# Side-chain edits in a minibinder against dihydroneopterin aldolase

The target was dihydroneopterin aldolase from Burkholderiales: MNTRTAPAARPDAPPPSLHHCRKLFLRRLEVQAQIGIHDFEQVAPQRLWIDVDLYVPYAQTTPARDQIDEVVDYDYVRAVVAERLAQGPIGLQETLCDDLAQRLLAHPGVQAVRLSTCKPDVYPDCDGVGVEVFHAKAEHPGAASA

The starting minibinder was: GLRFTEEEFRAIRRFARRSPPRMRRHVERFLEAAEEEGIAADRVERALRELAERHGMGREFRELMRRENRLRRRR

Backbone model:
Amino acid sequence: MNTRTAPAARPDAPPPSLHHCRKLFLRRLEVQAQIGIHDFEQVAPQRLWIDVDLYVPYAQTTPARDQIDEVVDYDYVRAVVAERLAQGPIGLQETLCDDLAQRLLAHPGVQAVRLSTCKPDVYPDCDGVGVEVFHAKAEHPGAASA
Amino acid sequence: GLRFTEEEFRAIRRFARRSPPRMRRHVERFLEAAEEEGIAADRVERALRELAERHGMGREFRELMRRENRLRRRR
């Protein structure tokens, strides 16, 4: 997405095309993951922190009866993460981020996903090493919705 | 494959207690892999060496393993 000449907004502000969306989020979901290409990463799982932002349209996710079936359930996010990690070892954080984002984006109530992973235990001199991705569903080409 | 002796497990646990918390978390998982999942001790040792080097504990780990190898050969 290369639509701006200067970054004016912070990463936690909604992109302009998503102003009609509510943000559902998980912060620092901690899991044990078999991830990495190095020997010390391949013999056992390590801590991995996952941040997820889901952008869900107000039109489809605004409750009128205060019931869980009216919204996207953040337990769904936890389940998607757990299911993917159970499928076996992963080499690259890029692979996991892209795959998780696509799985979350497949939910009909989700318009866009910002997702990151971070390995906090790899280096002594930084808080962690991570990857962040942003994926959105395509808008209808040439749609003239009034 | 090969297993750590009980003395080697204890020595590695003591080493982990002196290690930075981030390194120690990995070591705890490595010992679980060796003890419960059947991962070969020589593979775990290579992983521990690489990890220790990343965390500034490489010399101490090499000294630990040299001592344990000498004790194993003298039995």
């Amino acid at each position: 997405m290369n639509t701006r000449t200067a970054p004016a907004a912070r990463p936690d502000a909604p992109p302009p095309s998503l102003h009609h969306c509510r943000k559902l989020f998980l912060r620092r979901l901690e899991v044990q993951a078999q991830i990495g290409i190095h020997d010390f990463e391949q013999v056992a799982p390590q801590r991995l922190w996952i941040d997820v932002d889901l952008y869900v349209p107000y039109a489809q996710t605004t409750p009128a009866r205060d019931q869980i079936d009216e919204v996207v359930d953040y337990d769904y996010v936890r389940a998607v993460v757990a299911e993917r990690l159970a499928q076996g070892p992963i080499g690259l954080q890029e692979t996991l981020c892209d795959d998780l984002a696509q799985r979350l984006l497949a939910h009909p109530g989700v318009q866009a996903v910002r997702l990151s992973t971070c390995k906090p235990d790899v280096y002594p001199d930084c808080d962690g090493v991570g990857v962040e991705v942003f994926h959105a569903k395509a808008e209808h080409p040439g749609a003239a919705s009034a | 494959g090969l297993r750590f002796t009980e003395e080697e497990f204890r020595a590695i646990r003591r080493f982990a207690r002196r290690s930075p918390p981030r390194m120690r978390r990995h070591v705890e998982r490595f010992l679980e892999a060796a003890e419960e999942e059947g991962i070969a001790a020589d593979r775990v040792e290579r992983a521990l060496r690489e990890l220790a080097e990343r965390h500034g504990m490489g010399r101490e780990f090499r000294e630990l393993m040299r001592r344990e190898n000498r004790l194993r050969r003298r039995r």

All structures and binding outcomes described here were computed rather than measured.

Step 1. Changing R to L at position 25, in binder helix 2, was predicted to be harmful. The arginine had formed a salt bridge with target D121 and rested against target R47 despite their like charges. The variant could not be placed reliably, but leucine cannot form that bridge, which probably mattered.

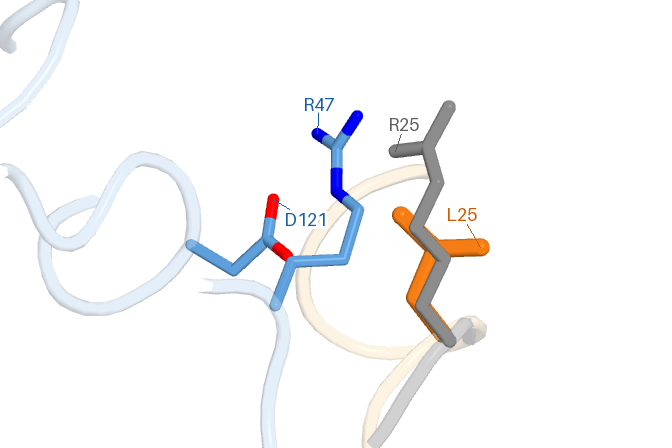
R to L at position 25 near target R47 and D121, with the old side chain gray, the new one orange and target residues blue. Throughout, dashed lines are the polar contacts of just the one model drawn; only those that persist from model to model count as bonds in the text.

Step 2. With E to K at position 50, in helix 3, the design ranked far worse. Glutamate had hydrogen-bonded to the backbone of target D39 and F40. No dependable binding geometry emerged for lysine. Although a positive charge might seem to suit D39, accepting backbone hydrogen bonds was probably more important.

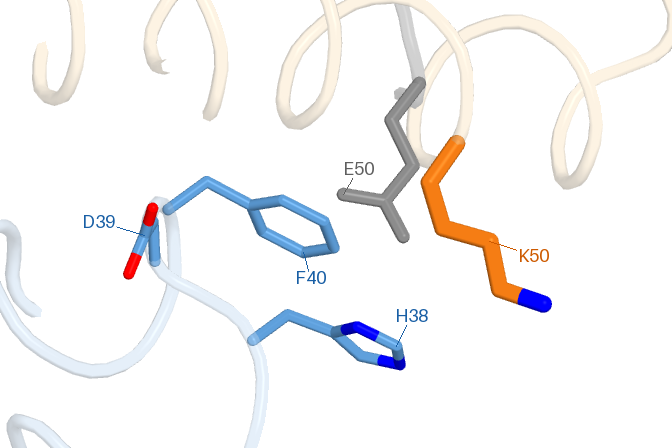
E to K at position 50, beside target H38, D39 and F40.

Step 3. The edit A to R at position 47, in helix 3, was predicted to be strongly deleterious. Alanine had nestled against target F40 and V43. The variant's placement was uncertain, though a long, charged side chain plausibly suited this close, nonpolar contact poorly.

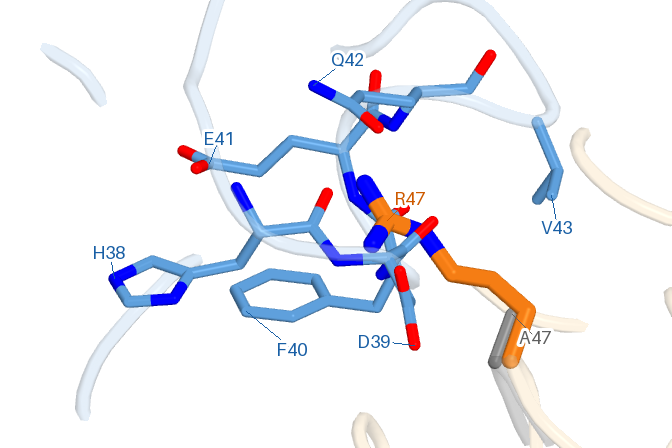
A to R at position 47, overlaid on the earlier design's pose, with target residues H38 through V43.

Step 4. Changing R to W at position 29, in helix 2, ranked far worse than the baseline. Arginine had lain against target Q32 and hydrogen-bonded to it. The large indole ring may have been hard to accommodate, but there was no reliable complex to confirm this.

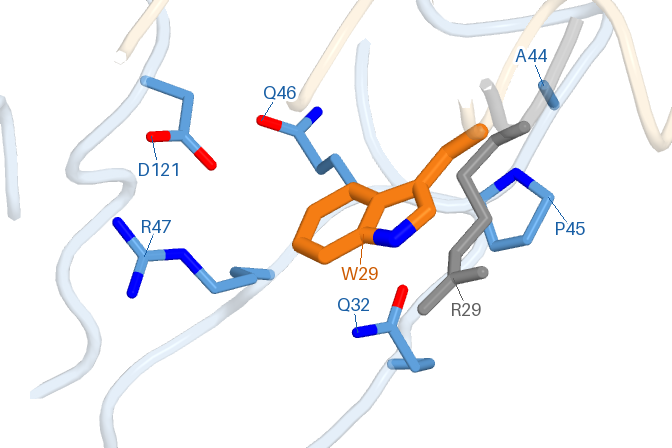
R to W at position 29, with target residues including Q32, A44, P45 and Q46.

Step 5. The edit A to P at position 47 was predicted to be very harmful. The variant had no trustworthy bound arrangement. Proline lacks the backbone NH that a helix relies on, so it may have distorted helix 3 where alanine had met target F40 and V43.

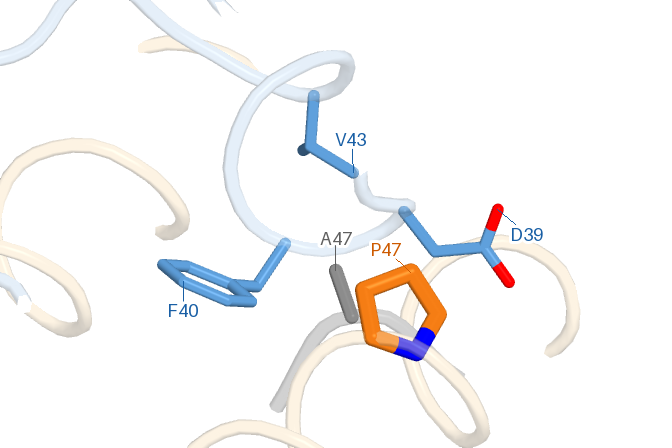
A to P at position 47, near target D39, F40 and V43.

Step 6. Changing R to Q at position 29 was predicted to be neutral, and the starting design remained the baseline. Glutamine gave up the hydrogen bond to target Q32 and only grazed Q32, A44 and P45, suggesting that the arginine's contacts had been worth little.

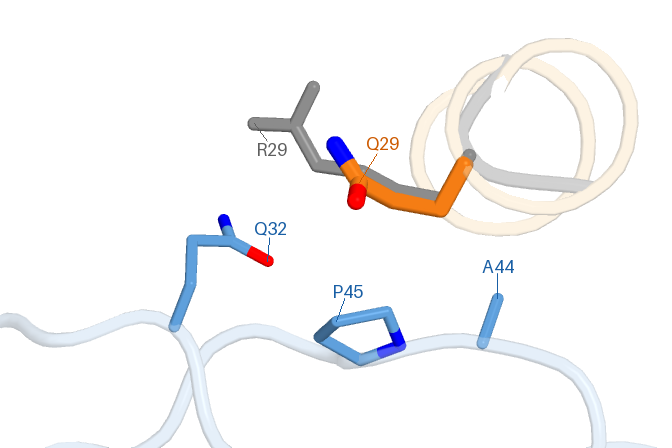
R to Q at position 29, near target Q32, A44 and P45.

Step 7. Together, H to N at position 26, in helix 2, and A to Y at position 47 ranked far worse. Histidine had touched target F40, Q46 and D121 and hydrogen-bonded to the D121 backbone. The new complex was uncertain. Lost histidine contacts, crowding by tyrosine near target F40 and V43, or both could have been responsible.

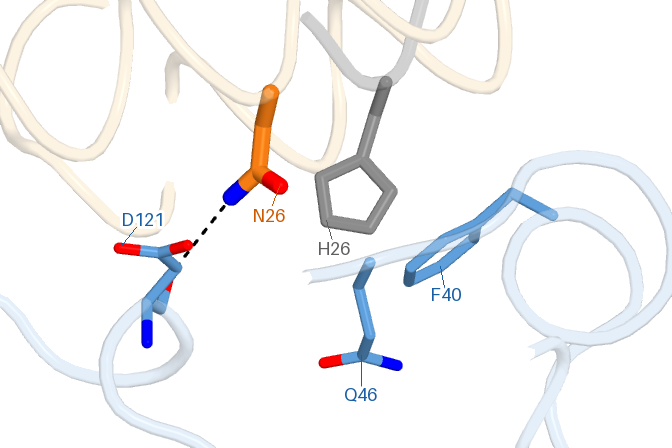
H to N at position 26, with target F40, Q46 and D121.

Step 8. With H to F at position 55, in helix 3, the design was predicted to bind much more tightly and became the baseline. Histidine's hydrogen bond to the target D121 backbone gave way to phenylalanine packing against target Y123 and P124. Binder R54 also lost its hydrogen bond to target H38. A nonpolar ring against tyrosine and proline rings apparently outweighed both losses.

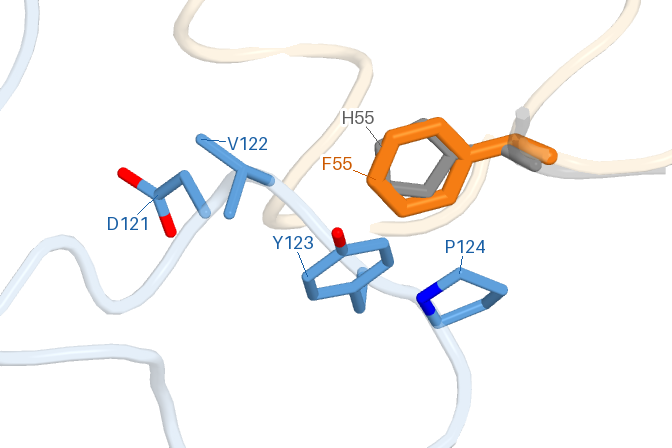
H to F at position 55, beside target D121, V122, Y123 and P124.

Step 9. The edit R to K at position 22, in helix 2, was predicted to be beneficial and was carried forward. Lysine kept the hydrogen bonds to the backbone of target P120, Y123 and C126 and the contact with D121. It added packing against P120 but lost the salt bridge to target D127. Its compact ammonium group may have fitted the loop's carbonyls better.

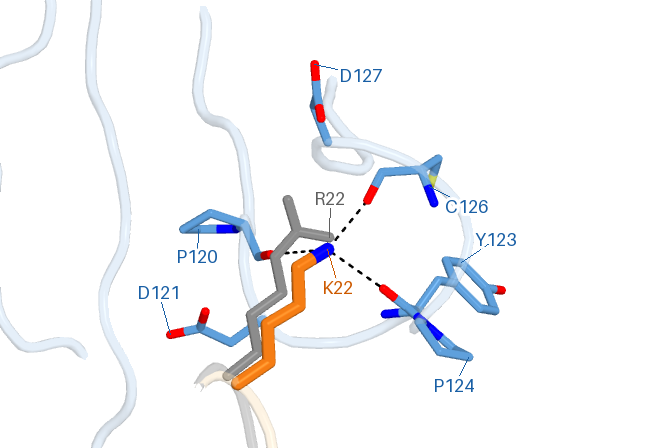
R to K at position 22, with target residues including P120, Y123, C126 and D127.

Step 10. Changing A to L at position 47 ranked worse than the baseline. Leucine reached target D39 as well as F40 and V43. Meanwhile, binder H26 lost contact with target Q46, and binder R29 left target Q32 for backbone hydrogen bonds to F40, E41 and A44. The extra bulk seemed to shift the interface unfavorably.

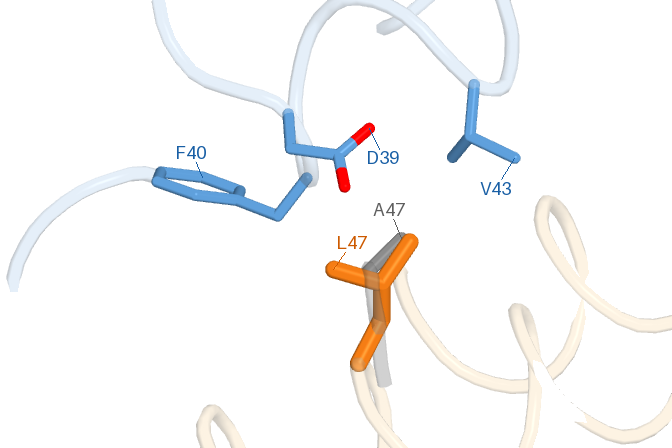
A to L at position 47, near target D39, F40 and V43.

Step 11. Combining R to F at position 29 with F to Y at position 55 was predicted to be strongly deleterious. Binder F29 lay against target Q32, P45 and Q46 without arginine's hydrogen bond. Binder Y55 hydrogen-bonded to the target D121 backbone and still met P124, but no longer Y123. That trade resembled a partial reversal of step 8, although either edit could have caused the decline.

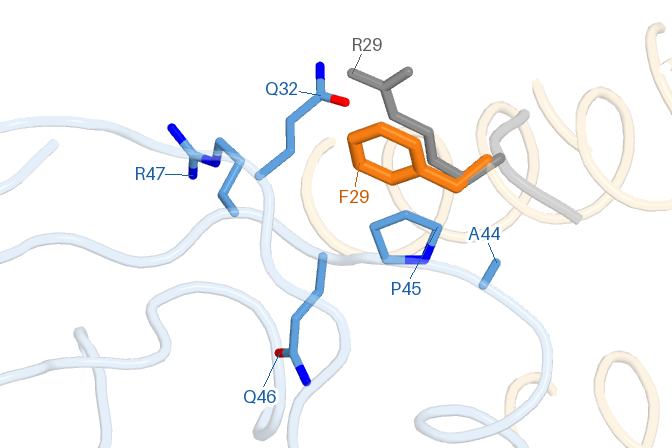
R to F at position 29, with target residues including Q32, P45 and Q46.

Step 12. The pair R to A at position 29 and E to L at position 68, in helix 4, was predicted to be helpful, and both edits joined the baseline. Alanine let go of target Q32 and only brushed A44 and P45. Position 68 had no consistent contact with the target before or after. The contacts did not explain the gain, and neither edit was tested alone.

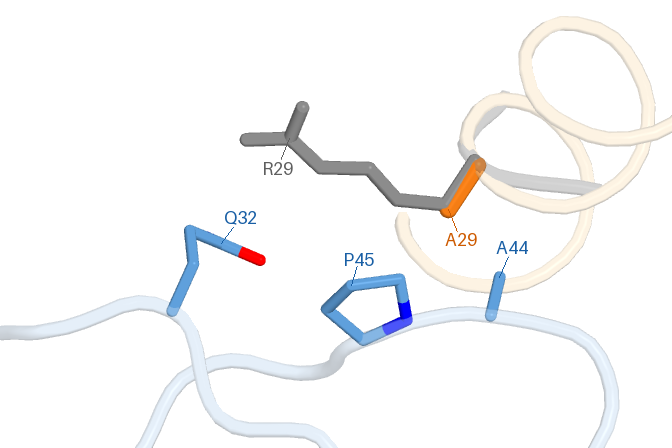
R to A at position 29, near target Q32, A44 and P45.

Step 13. With A to W at position 47, the design was predicted to bind far more weakly. Tryptophan added target D39 to alanine's contacts, and binder R46 gained a salt bridge to D39. However, binder R43 and E50 lost their hydrogen bonds to the backbone of target Q42 and F40, respectively. The ring probably disturbed the close seating of helix 3.

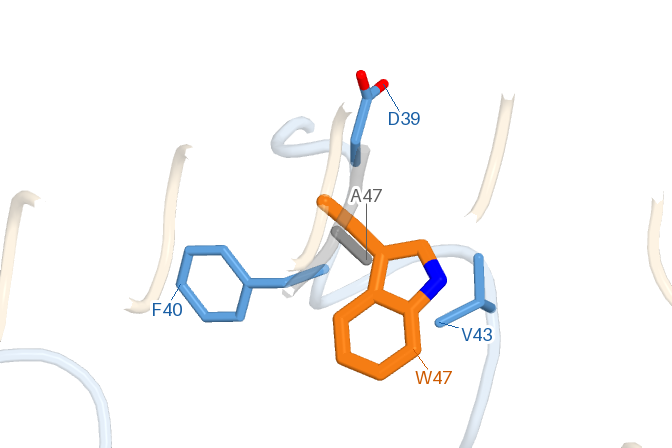
A to W at position 47, beside target D39, F40 and V43.

Step 14. The edit R to F at position 54, in helix 3, was predicted to be harmful. Arginine had lain along target F40 and V122, whereas phenylalanine met H38, F40 and Y123. Binder E50 gained contact with target H38, but binder F55 lost target Y123, so the neighboring phenylalanines may have competed for that surface.

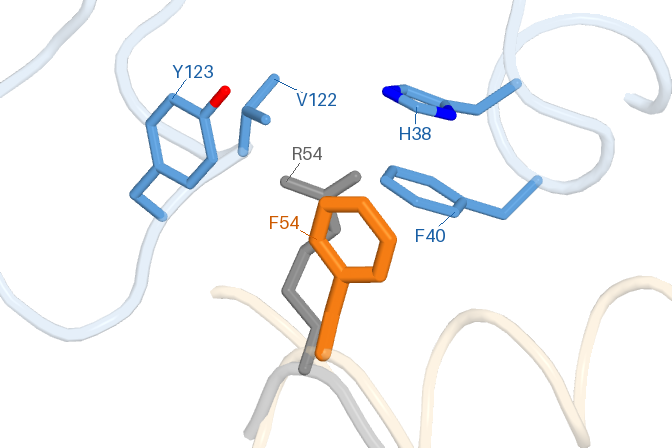
R to F at position 54, with target H38, F40, V122 and Y123.

Step 15. Changing R to W at position 54 ranked worse. Tryptophan touched target H38, F40, V122 and Y123 and hydrogen-bonded to the V122 backbone. Elsewhere, binder H26 lost its packing against target D121, binder A47 lost target F40, and binder R43 lost its bond to the target Q42 backbone. Local gains apparently came at the expense of the wider fit.

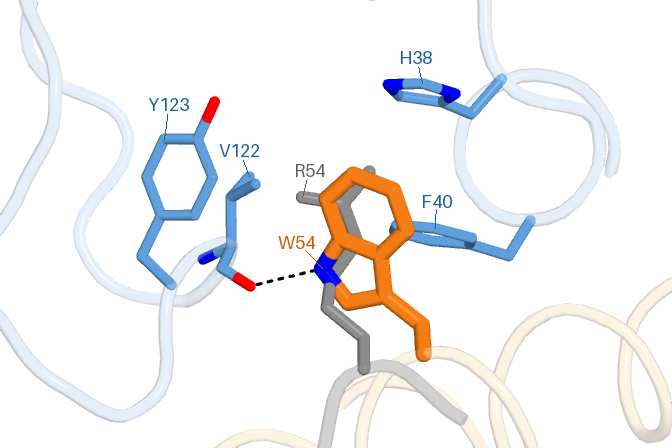
R to W at position 54, with target H38, F40, V122 and Y123.

Step 16. Together, K to M at position 22 and E to D at position 50 were predicted to be very harmful. Methionine touched target D121 and P124 but made none of lysine's hydrogen bonds. Aspartate kept the backbone bonds to target D39 and F40 while losing the packing against F40, and binder F55 lost target Y123. Removing lysine was a plausible cause, though the shorter acid could have contributed.

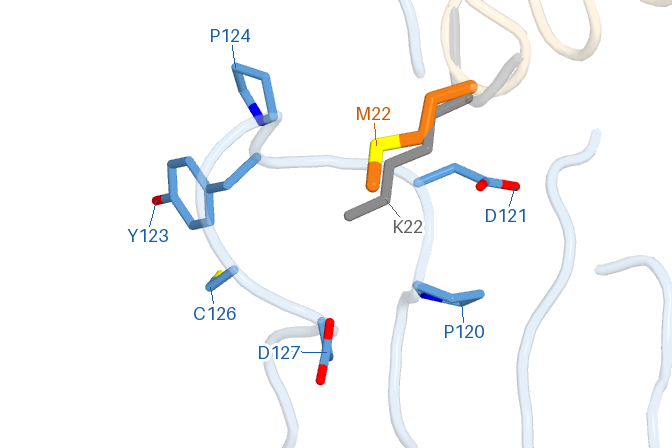
K to M at position 22, with target residues including P120, D121, P124 and C126.

Step 17. The edit K to F at position 22 ranked far worse. Phenylalanine only skimmed target P120 and D121, the backbone hydrogen bonds disappeared, and binder F55 again lost target Y123. This single edit supported the inference that the loop needed a positively charged hydrogen-bond donor here.

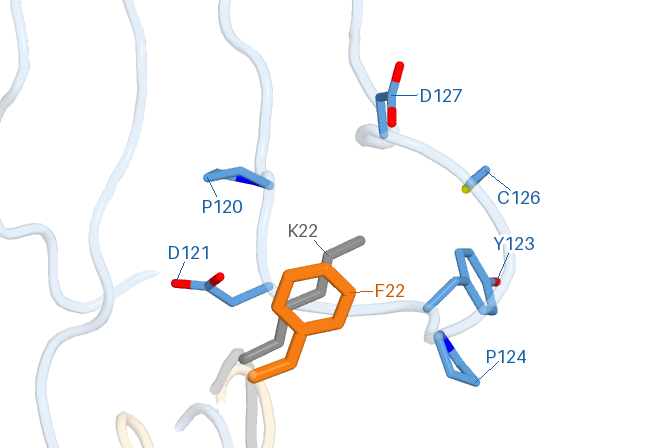
K to F at position 22, with target residues including P120, D121, Y123 and C126.

Step 18. Pairing F to A at position 30, in helix 2, with R to M at position 54 was predicted to be neutral, so the baseline stayed. Binder F30 had rested on target F40 and V43, while alanine scarcely reached V43 and A44. Methionine kept target F40 and V122 and added Y123. Binder E50 gained target H38, but binder K22 lost its packing against target P120 and binder R43 its bond to target Q42. The edits may each have been harmless, or may have offset one another.

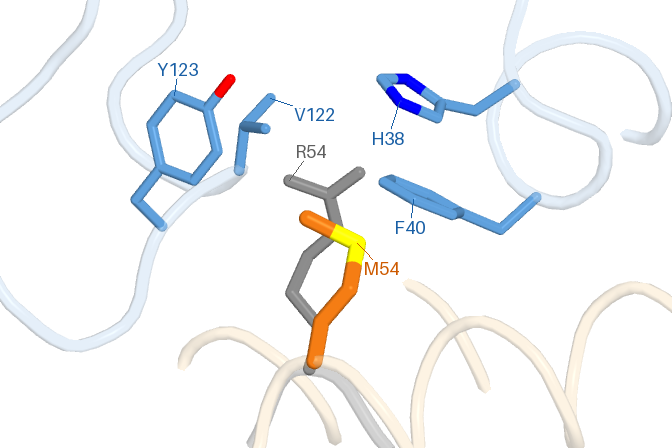
R to M at position 54, with target H38, F40, V122 and Y123.

Step 19. With R to Y at position 46, in helix 3, and F to N at position 55, the design was predicted to bind much more weakly. Position 46 lost only a glancing contact with target D39. Binder F55 had covered target V122, Y123 and P124, whereas asparagine hardly reached P124. That lost nonpolar packing was the likelier cause, although the edits were not separated.

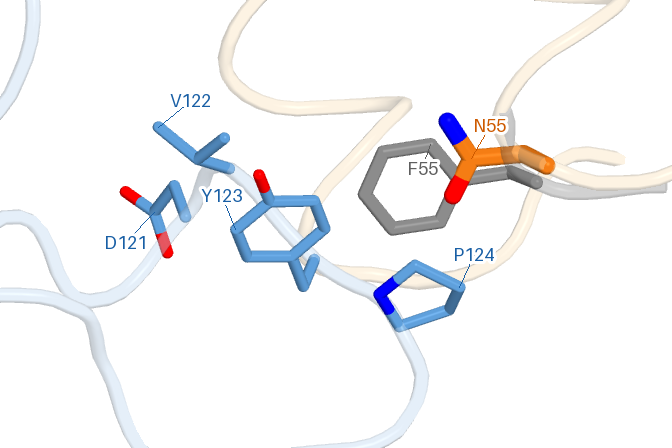
F to N at position 55, beside target D121, V122, Y123 and P124.

The best design overall came from step 12, carried K22, A29, F55 and L68, and ranked far better than the start: GLRFTEEEFRAIRRFARRSPPKMRRHVEAFLEAAEEEGIAADRVERALRELAERFGMGREFRELMRRLNRLRRRR

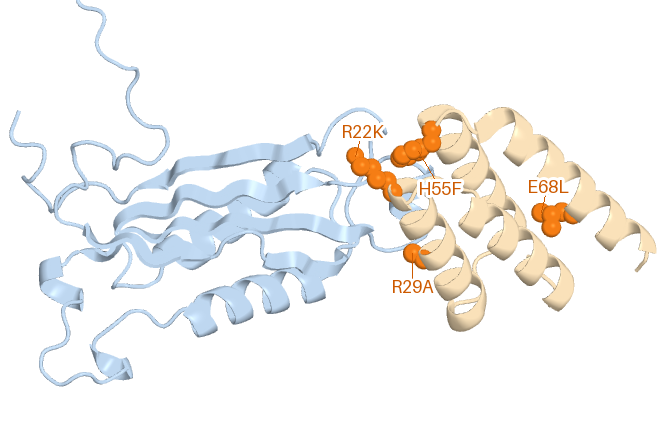
The final complex, with the target pale blue, the binder pale orange and side chains that differ from the start as orange spheres.

The predictions favored a binder that engaged two parts of this target. At the target loop from P120 to C126, they favored lysine at binder position 22, donating hydrogen bonds to the backbone, and phenylalanine at 55, against target V122, Y123 and P124. Binder R25 and H26 held target D121 through a salt bridge and a backbone hydrogen bond. Around target D39, F40 and V43, they favored a small alanine at binder position 47 and glutamate at 50 as a hydrogen-bond acceptor. Binder F30, L51 and R54 surrounded target F40, although F30 could be replaced in one neutral pair.

The predictions argued against nonpolar replacements at binder positions 22 and 25, bulk or proline at 47, charge reversal at 50, and aromatic rings at 29 and 54. Polar side chains at 55 also fared poorly, though partly in paired edits. Position 29 needed no substantial contact, and added contacts elsewhere tended not to help when they displaced existing ones.